The target is a HotDog ACOT-type domain-containing protein.

Target sequence: MRAKKPKAVRESLSDVADLMFPTDANMHGTVFGGRVLQMVDKAASVCAMRHAGGLVVTVAMERVEFLVPIRVGSFLIAEARVNHVGRSSMEIGVEVYSEDLVKGVRQHTNSCLVTMVAVDAKGLPAPVPPLALETPDEKERWAAAEARRARRRGHEKMAPKR

Starting binder: MKIKELLKEFLKSKNGKIPKEIAKEVAKFIRENGPDDPEYDAEIVVEVYARLKQEFGYETAVKVIKELNKIAGRGYSEYLDKFFENNR

A model of the two together, with the target as the first chain:
């Protein structure tokens, strides 16, 4: 059943931000990757719930890399958007920035792709609205997601591993 | 034929089977009958987990999904543990 009204990318844009305290970091003042992952998951969840209009579950995170170490005292911002939707699935792009509030310097630290699935009260997959693409960047992100889907399909069919 | 109906038929026939055998049969079913859509694999994991949990409980559902992950490759396994805990 698929009579849902399309939603634009802008309708679900979401961000999560927090200040990094010593309890978020190791003894050398570097923020734990798990703390960053938690913020990514939260931003993606809010974004996916806004698009789906219901409950979602996180199935996978890809390309979770820490390009730049994050220090105690940084203001961390995770910005989420929907790149692509399937029938009940959503690929959420999350960009993470670190801001030094004293120096006023902001730096892109991570990019993540999060796979979310909308679910009903029984935990079964539920359909999501189609994505309405409004800008060239949104169309490009959709095309990139389609290309990633095609590569994963070909890779899994040709070389399954245990 | 719809994957939902095939999974229901499979679950009726699996009495006495261990999670590894169930996972092999589910993987074979997906490969032969599922659409060629990688995002569909995520939907299948969610559906199989939910249905197995309802029918056979949390422990069996977790074991089947973990075996399915091994068969299809290793990706996402760390996050699957978090998924299981959050969706008991």
């Amino acid at each position: 059943m698929r009579a849902k009204k399309p939603k634009a990318v802008r309708e679900s844009l979401s961000d999560v931000a927090d200040l990094m305290f010593p309890t978020d970091a190791n003894m050398h003042g570097t923020v734990f990757g798990g703390r960053v992952l938690q913020m990514v998951d939260k931003a993606a969840s809010v974004c996916a719930m806004r698009h789906a209009g219901g409950l979602v579950v996180t199935v996978a995170m890809e390309r979770v890399e820490f390009l730049v170490p994050i220090r105690v005292g940084s203001f961390l911002i995770a910005e989420a958007r929907v790149n692509h939707v399937g029938r009940s699935s959503m690929e959420i792009g999350v960009e993470v920035y670190s801001e030094d509030l004293v120096k006023g310097v902001r730096q892109h630290t991570n990019s993540c792709l999060v796979t979310m699935v909308a679910v009903d009260a029984k935990g079964l997959p539920a359909p999501v609205p189609p994505l309405a693409l409004e800008t060239p960047d949104e169309k490009e992100r959709w095309a990139a997601a389609e290309a990633r889907r095609a590569r994963r399909r070909g890779h899994e069919k040709m070389a399954p591993k245990r | 034929m719809k994957i939902k109906e095939l999974l229901k038929e499979f679950l009726k026939s699996k009495n006495g089977k261990i999670p590894k055998e169930i996972a092999k049969e589910v993987a074979k079913f997906i490969r032969e009958n599922g659409p060629d859509d990688p995002e569909y694999d995520a939907e299948i994991v969610v559906e199989v987990y939910a249905r197995l949990k309802q029918e056979f409980g949390y422990e069996t559902a977790v074991k089947v999904i973990k075996e399915l992950n091994k068969i299809a490759g290793r990706g996402y396994s760390e996050y699957l543990d978090k998924f299981f805990e959050n969706n008991r």

All structures and binding effects described here are computed, not measured.

## Step 1

Problem: The starting binder is our first reference, the design to beat. What do its loop mutations D37W, E39T and N87W do?

Solution: The variant is predicted to bind more weakly. Binder E39 hydrogen-bonds to target H84, S89 and the G86 backbone, whereas the shorter threonine only grazes target T115. In the shifted pose, W37 has no stable partner. W87 gains contact with target L55, V57, V119 and G123, apparently too little compensation.

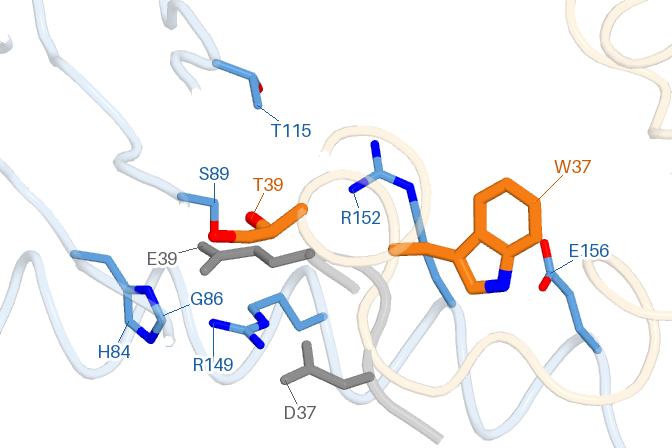
E39T and D37W, with old side chains gray, new ones orange, and target residues including H84, G86 and S89 blue. Dashes in these pictures mark polar contacts in a single prediction; some don't hold up in repeat predictions, and the text doesn't count them.

## Step 2

Problem: How does the binder fare with A50N in helix 3 and G73S and Y76E in a loop?

Solution: It is far less likely to bind, by the model, and cannot be placed reliably. In the reference, A50 skims target K122, G123 and L124, and Y76 rests on target A60. Trading that ring for a charge may cost nonpolar contact, though no mutation is tested alone.

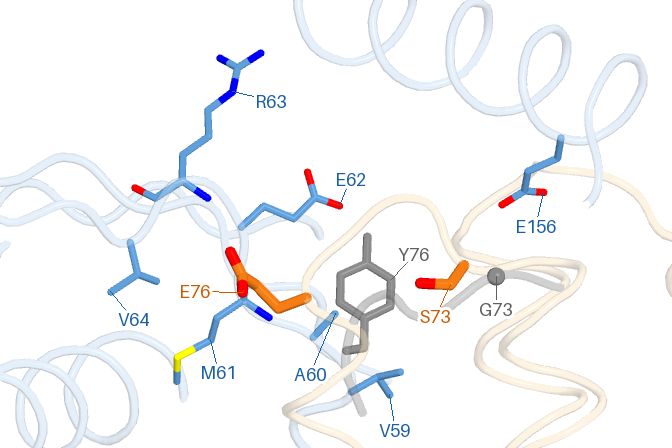
Y76E and G73S laid onto the reference pose, near target V59, A60 and M61.

## Step 3

Problem: What follows from binder mutations E39Q, D41T and E47P?

Solution: Much weaker binding is predicted, with no dependable pose. Binder E47 lies against target P125, and proline here could disrupt helix 3. Glutamine also removes the charge from the hydrogen-bonding E39, while binder D41 has no lasting contact to lose.

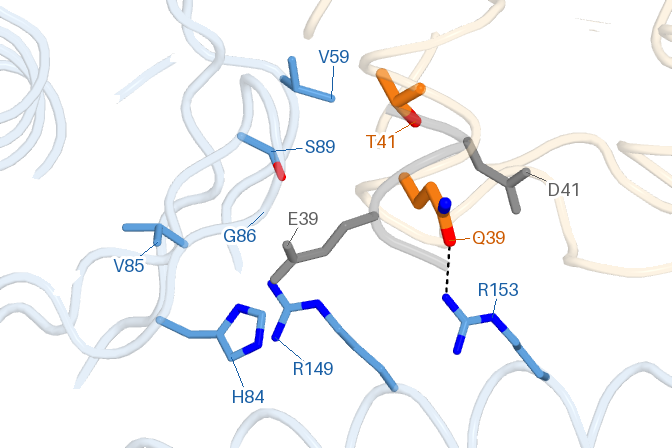
E39Q and D41T near target H84, G86 and S89.

## Step 4

Problem: What if two binder loop tyrosines change, through Y76R and Y79L?

Solution: This design is predicted to bind more weakly. R76 gives up the contact with target A60. L79 meets target A60 and M61 instead of T58 and M61, and lacks the hydroxyl that bonded to target D41. The shifted pose adds a salt bridge from binder D37 to target R153, seemingly not enough.

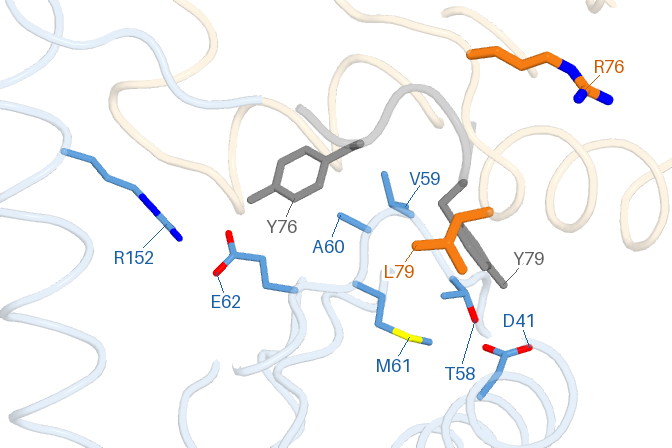
Y79L and Y76R near target D41, T58, A60 and M61.

## Step 5

Problem: How does binder helix 3 respond to E47S and A50P?

Solution: By the model, binding becomes far less likely, and no clear pose emerges. The original residues face target K122 through P125. Proline lacks the backbone NH a helix uses, so it may distort this surface, although serine could contribute too.

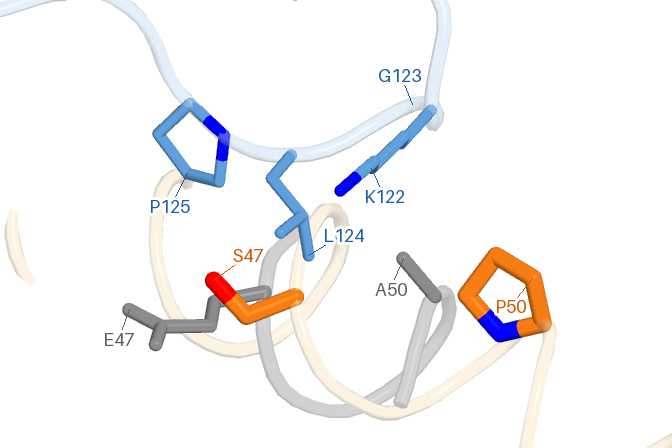
E47S and A50P beside target K122 through P125.

## Step 6

Problem: What comes of E43D and K70H, in binder helices 3 and 4?

Solution: The pair is predicted to weaken binding. E43 hydrogen-bonds to the backbone of target S88 and S89 and to the S88 side chain; aspartate keeps only the side-chain bond. The charge is unchanged, so reach probably matters. Neither residue at binder position 70 engages the target.

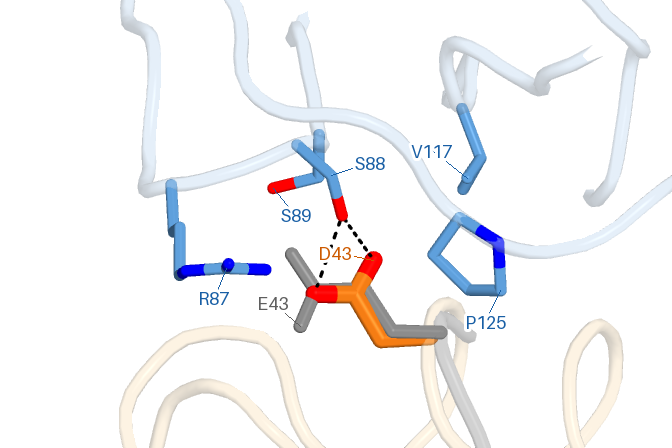
E43D beside target R87, S88 and S89.

## Step 7

Problem: Suppose the binder takes E47S with the loop mutation D36E. What happens?

Solution: It is predicted to bind much more weakly, and its placement is uncertain. D36 only brushes target R153, while E47 leans on target P125. These modest contacts do not explain so large an effect.

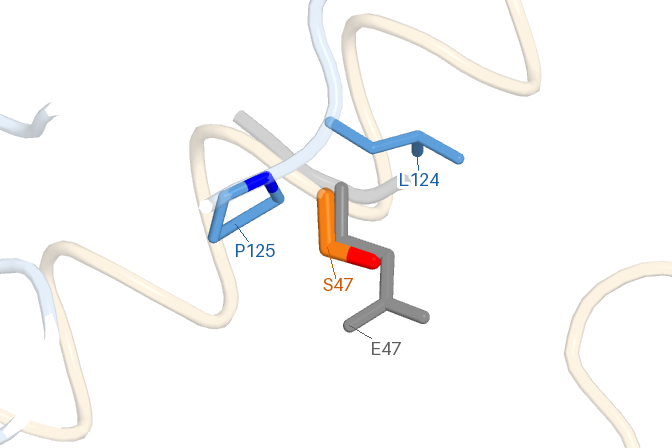
E47S beside target L124 and P125.

## Step 8

Problem: What do A50I and R51I do in binder helix 3?

Solution: The model makes binding far less likely and finds no convincing pose. R51 lies along target L124, and A50 sits just off target K122 through L124. Branched isoleucines may crowd this loop or lack arginine's reach.

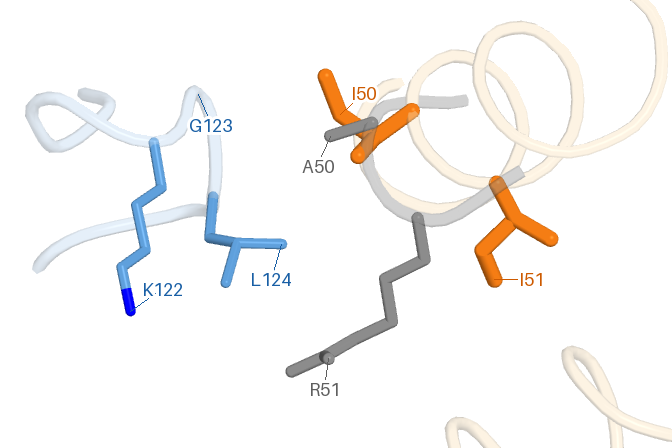
A50I and R51I facing target K122, G123 and L124.

## Step 9

Problem: How does a binder with P38E, E47S and Y76N compare?

Solution: It is predicted to bind more weakly. As the pose moves, position 38 leaves target R152 and R153, position 76 leaves target A60, and binder R51 leaves target L124. S47 still touches target P125, so serine there does not always abolish the pose.

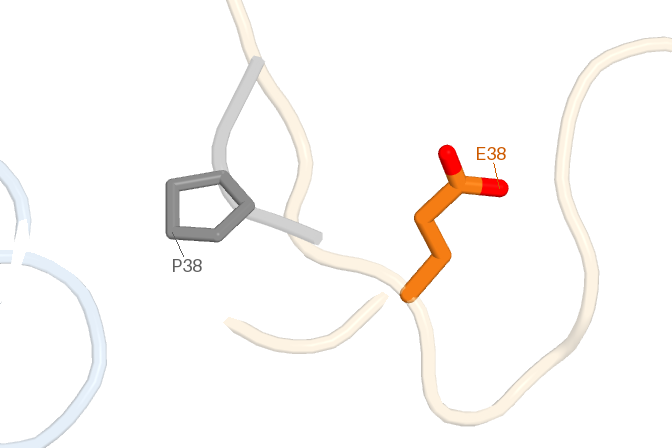
P38E, with the old binder laid onto the new pose and no target residue close enough to draw.

## Step 10

Problem: What is the effect of binder loop mutations D37N and Y76L?

Solution: Binding is less likely, by the model. The binder shifts, and position 37 trades faint contact with target R149 and R153 for R152. L76 still meets target A60, so the contacts offer no clear cause; leucine may imitate the flat ring poorly.

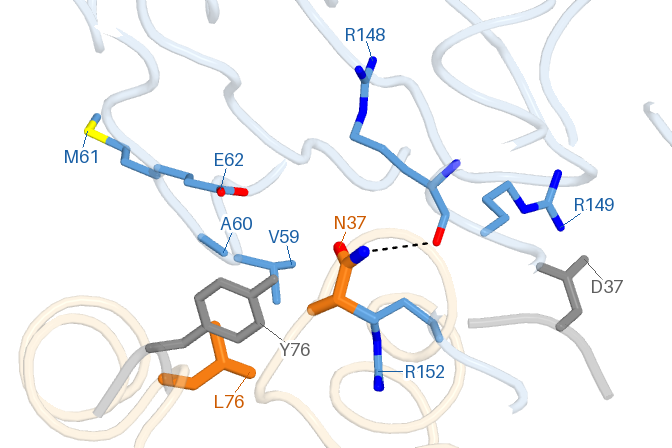
Y76L and D37N with target A60, R149 and R152.

## Step 11

Problem: Where do E39N and Y79W leave the binder?

Solution: Weaker binding is predicted, in an altered pose. N39 loses the hydrogen bonds to target H84, G86 and S89 and merely skims E62 and T115. W79 covers target A60 and M61 without tyrosine's bond to target D41. Either polar loss could matter.

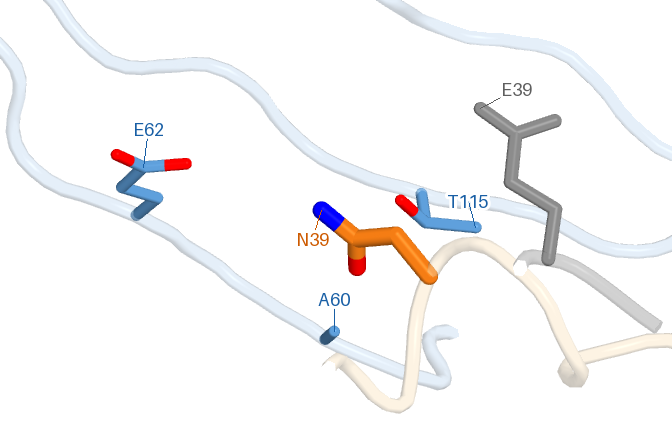
E39N near target A60, E62 and T115, with the old binder laid onto the new pose.

## Step 12

Problem: What about R51W in binder helix 3 with I71Q in helix 4?

Solution: The variant is less likely to bind, by the model. Despite its greasy ring, W51 loses the contact with target L124. The pose shifts, and binder D36 gains a salt bridge to target R153. Position 71 stays off the target, so any effect there is probably indirect.

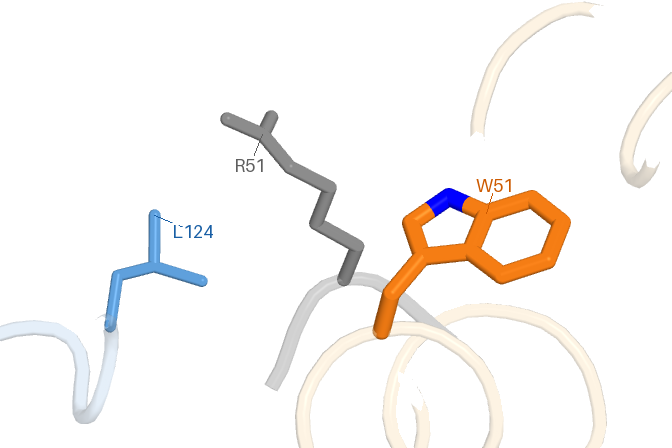
R51W beside target L124.

## Step 13

Problem: How do G16K and P38I, both in binder loops, turn out?

Solution: This design is predicted to bind more tightly and becomes the reference, carrying both mutations forward. The contacts do not explain why. Neither new residue holds the target, P38's contacts with target R152 and R153 vanish, and binder E39 leaves target R149. Replacing proline may let the loop relax into the shifted pose, but the two mutations' effects cannot be separated.

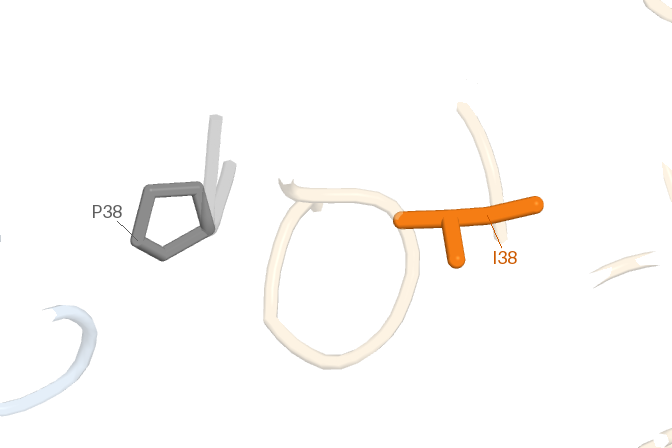
P38I, with the old binder laid onto the new pose and no target residue within drawing range.

## Step 14

Problem: What do Y40E, A72L and R74Q do to this new reference?

Solution: They are predicted to weaken binding. Binder positions 40 and 72 lose light contact with target E156, Q74 drops arginine's contact with target H155, and E40 only grazes target S89, R149 and R152. The accompanying shift brings binder A50 onto target G123, but parts binder E43 from the target R87 backbone and binder N87 from target V57, plausibly a net loss.

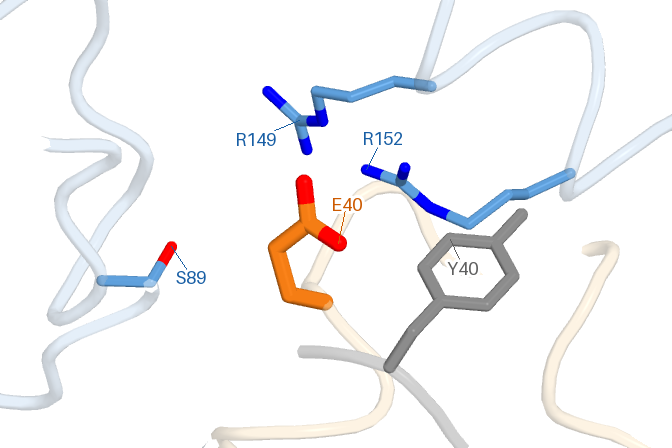
Y40E near target S89, R149 and R152, with the old binder laid onto the new pose.

## Step 15

Problem: What results from binder mutations V46F and Y79L?

Solution: Far weaker binding is predicted, without a trustworthy pose. V46, on helix 3, nestles among target V57, V117 and P125, where phenylalanine may be too large. Y79L also removes a ring that spans target T58 through M61.

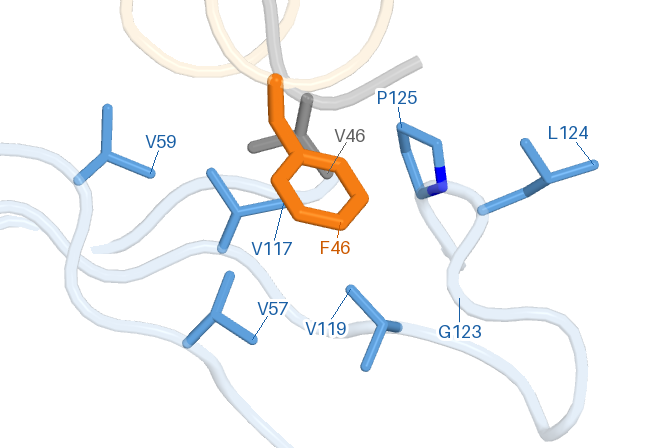
V46F among target V57, V117 and P125.

## Step 16

Problem: How does the binder handle Y40Q, E43H and E47Y?

Solution: It is much less likely to bind, by the model, and its position is unresolved. Reference E43 hydrogen-bonds to the target backbone from R87 to S89 and to both serine side chains. Histidine probably cannot reproduce that network, though the changes facing target E156 and P125 may also count.

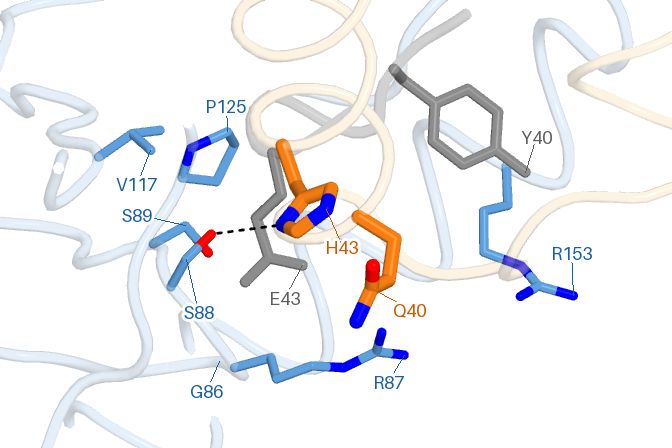
E43H and Y40Q near target R87, S88, S89 and R153.

## Step 17

Problem: What happens with I44V, V45L and V48L in binder helix 3?

Solution: The design is predicted to bind far more tightly, and all three mutations pass into the reference. None of the old residues holds the target steadily, and of the new ones only L45 brushes it, at V59. Repacking within the binder may better support the helix bearing E43 and V46, but that is an inference about the whole trio.

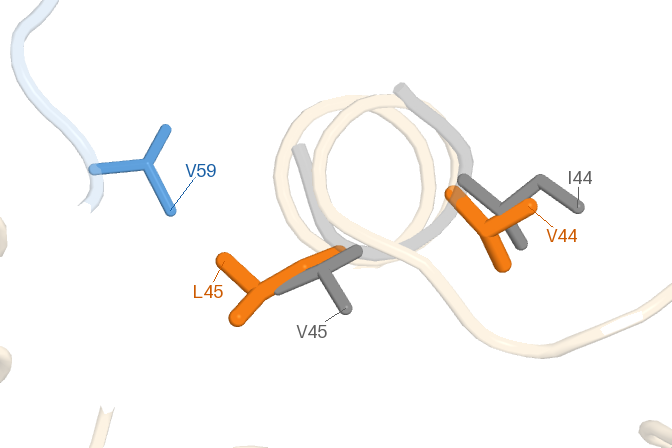
V45L and I44V near target V59.

## Step 18

Problem: How does this reference respond to E43Q, V46W and Y79L?

Solution: Binding is far less likely, by the model, with no settled pose. Q43 removes the charge facing target R87 through S89, W46 may overfill the space by target V57, V117 and P125, and L79 replaces the ring on target A60 and M61. Any of these could contribute.

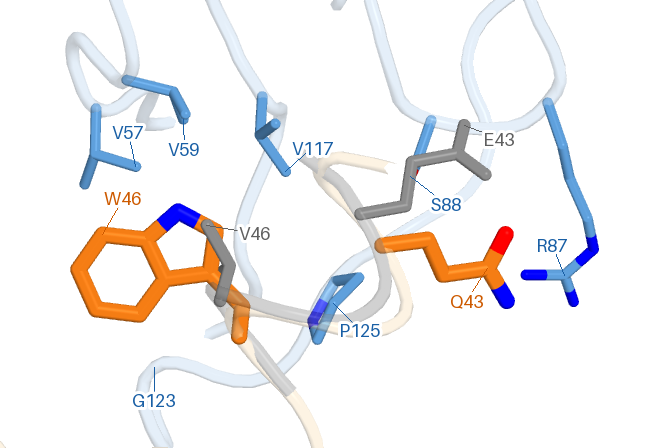
E43Q and V46W near target V57, S88, V117 and P125.

## What the target wants

The best design comes from step 17. It carries G16K, P38I, I44V, V45L and V48L, has a confidently modelled interface, and is predicted to bind far more tightly than the start.

Final binder: MKIKELLKEFLKSKNKKIPKEIAKEVAKFIRENGPDDIEYDAEVLVELYARLKQEFGYETAVKVIKELNKIAGRGYSEYLDKFFENNR

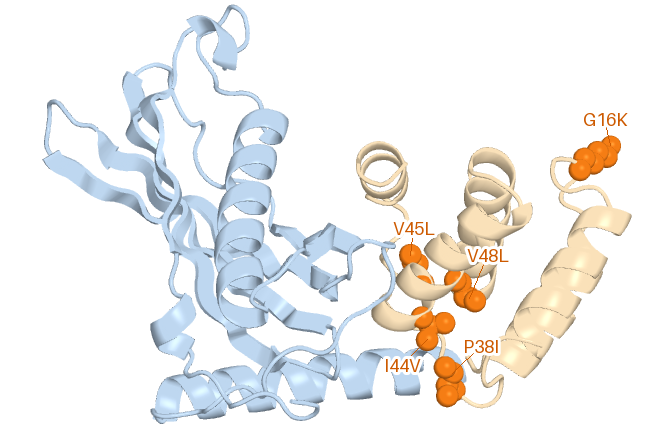
The final complex, with the target pale blue, the binder pale orange and side chains changed from the start as orange spheres.

The predictions favor glutamate at binder position 43, long enough to hydrogen-bond with the target's R87 to S89 loop, and a compact valine at 46 against target V57, V117 and P125. They favor tyrosines at binder 76 and 79 over the target strand from V59 to M61, and the long side chains of binder E47 and R51 on target P125 and L124. Binder A42 on target V59, and binder F83 and N87 on target V57, extend this surface, while the binder's M1 backbone bonds to target E156. Binder E39 is less clear: variants replacing it fare worse, yet it ends up near the like charge of target E156.

The modelled gains come from positions with little or no final target contact, so the predictions favor keeping the central contacts while adjusting the loops and hydrophobic residues around them. With the caution that every mutation comes in a group, they argue against proline in helix 3, bulk at binder 46 or 50, a shorter or neutral residue at 43, and replacing Y76 or Y79.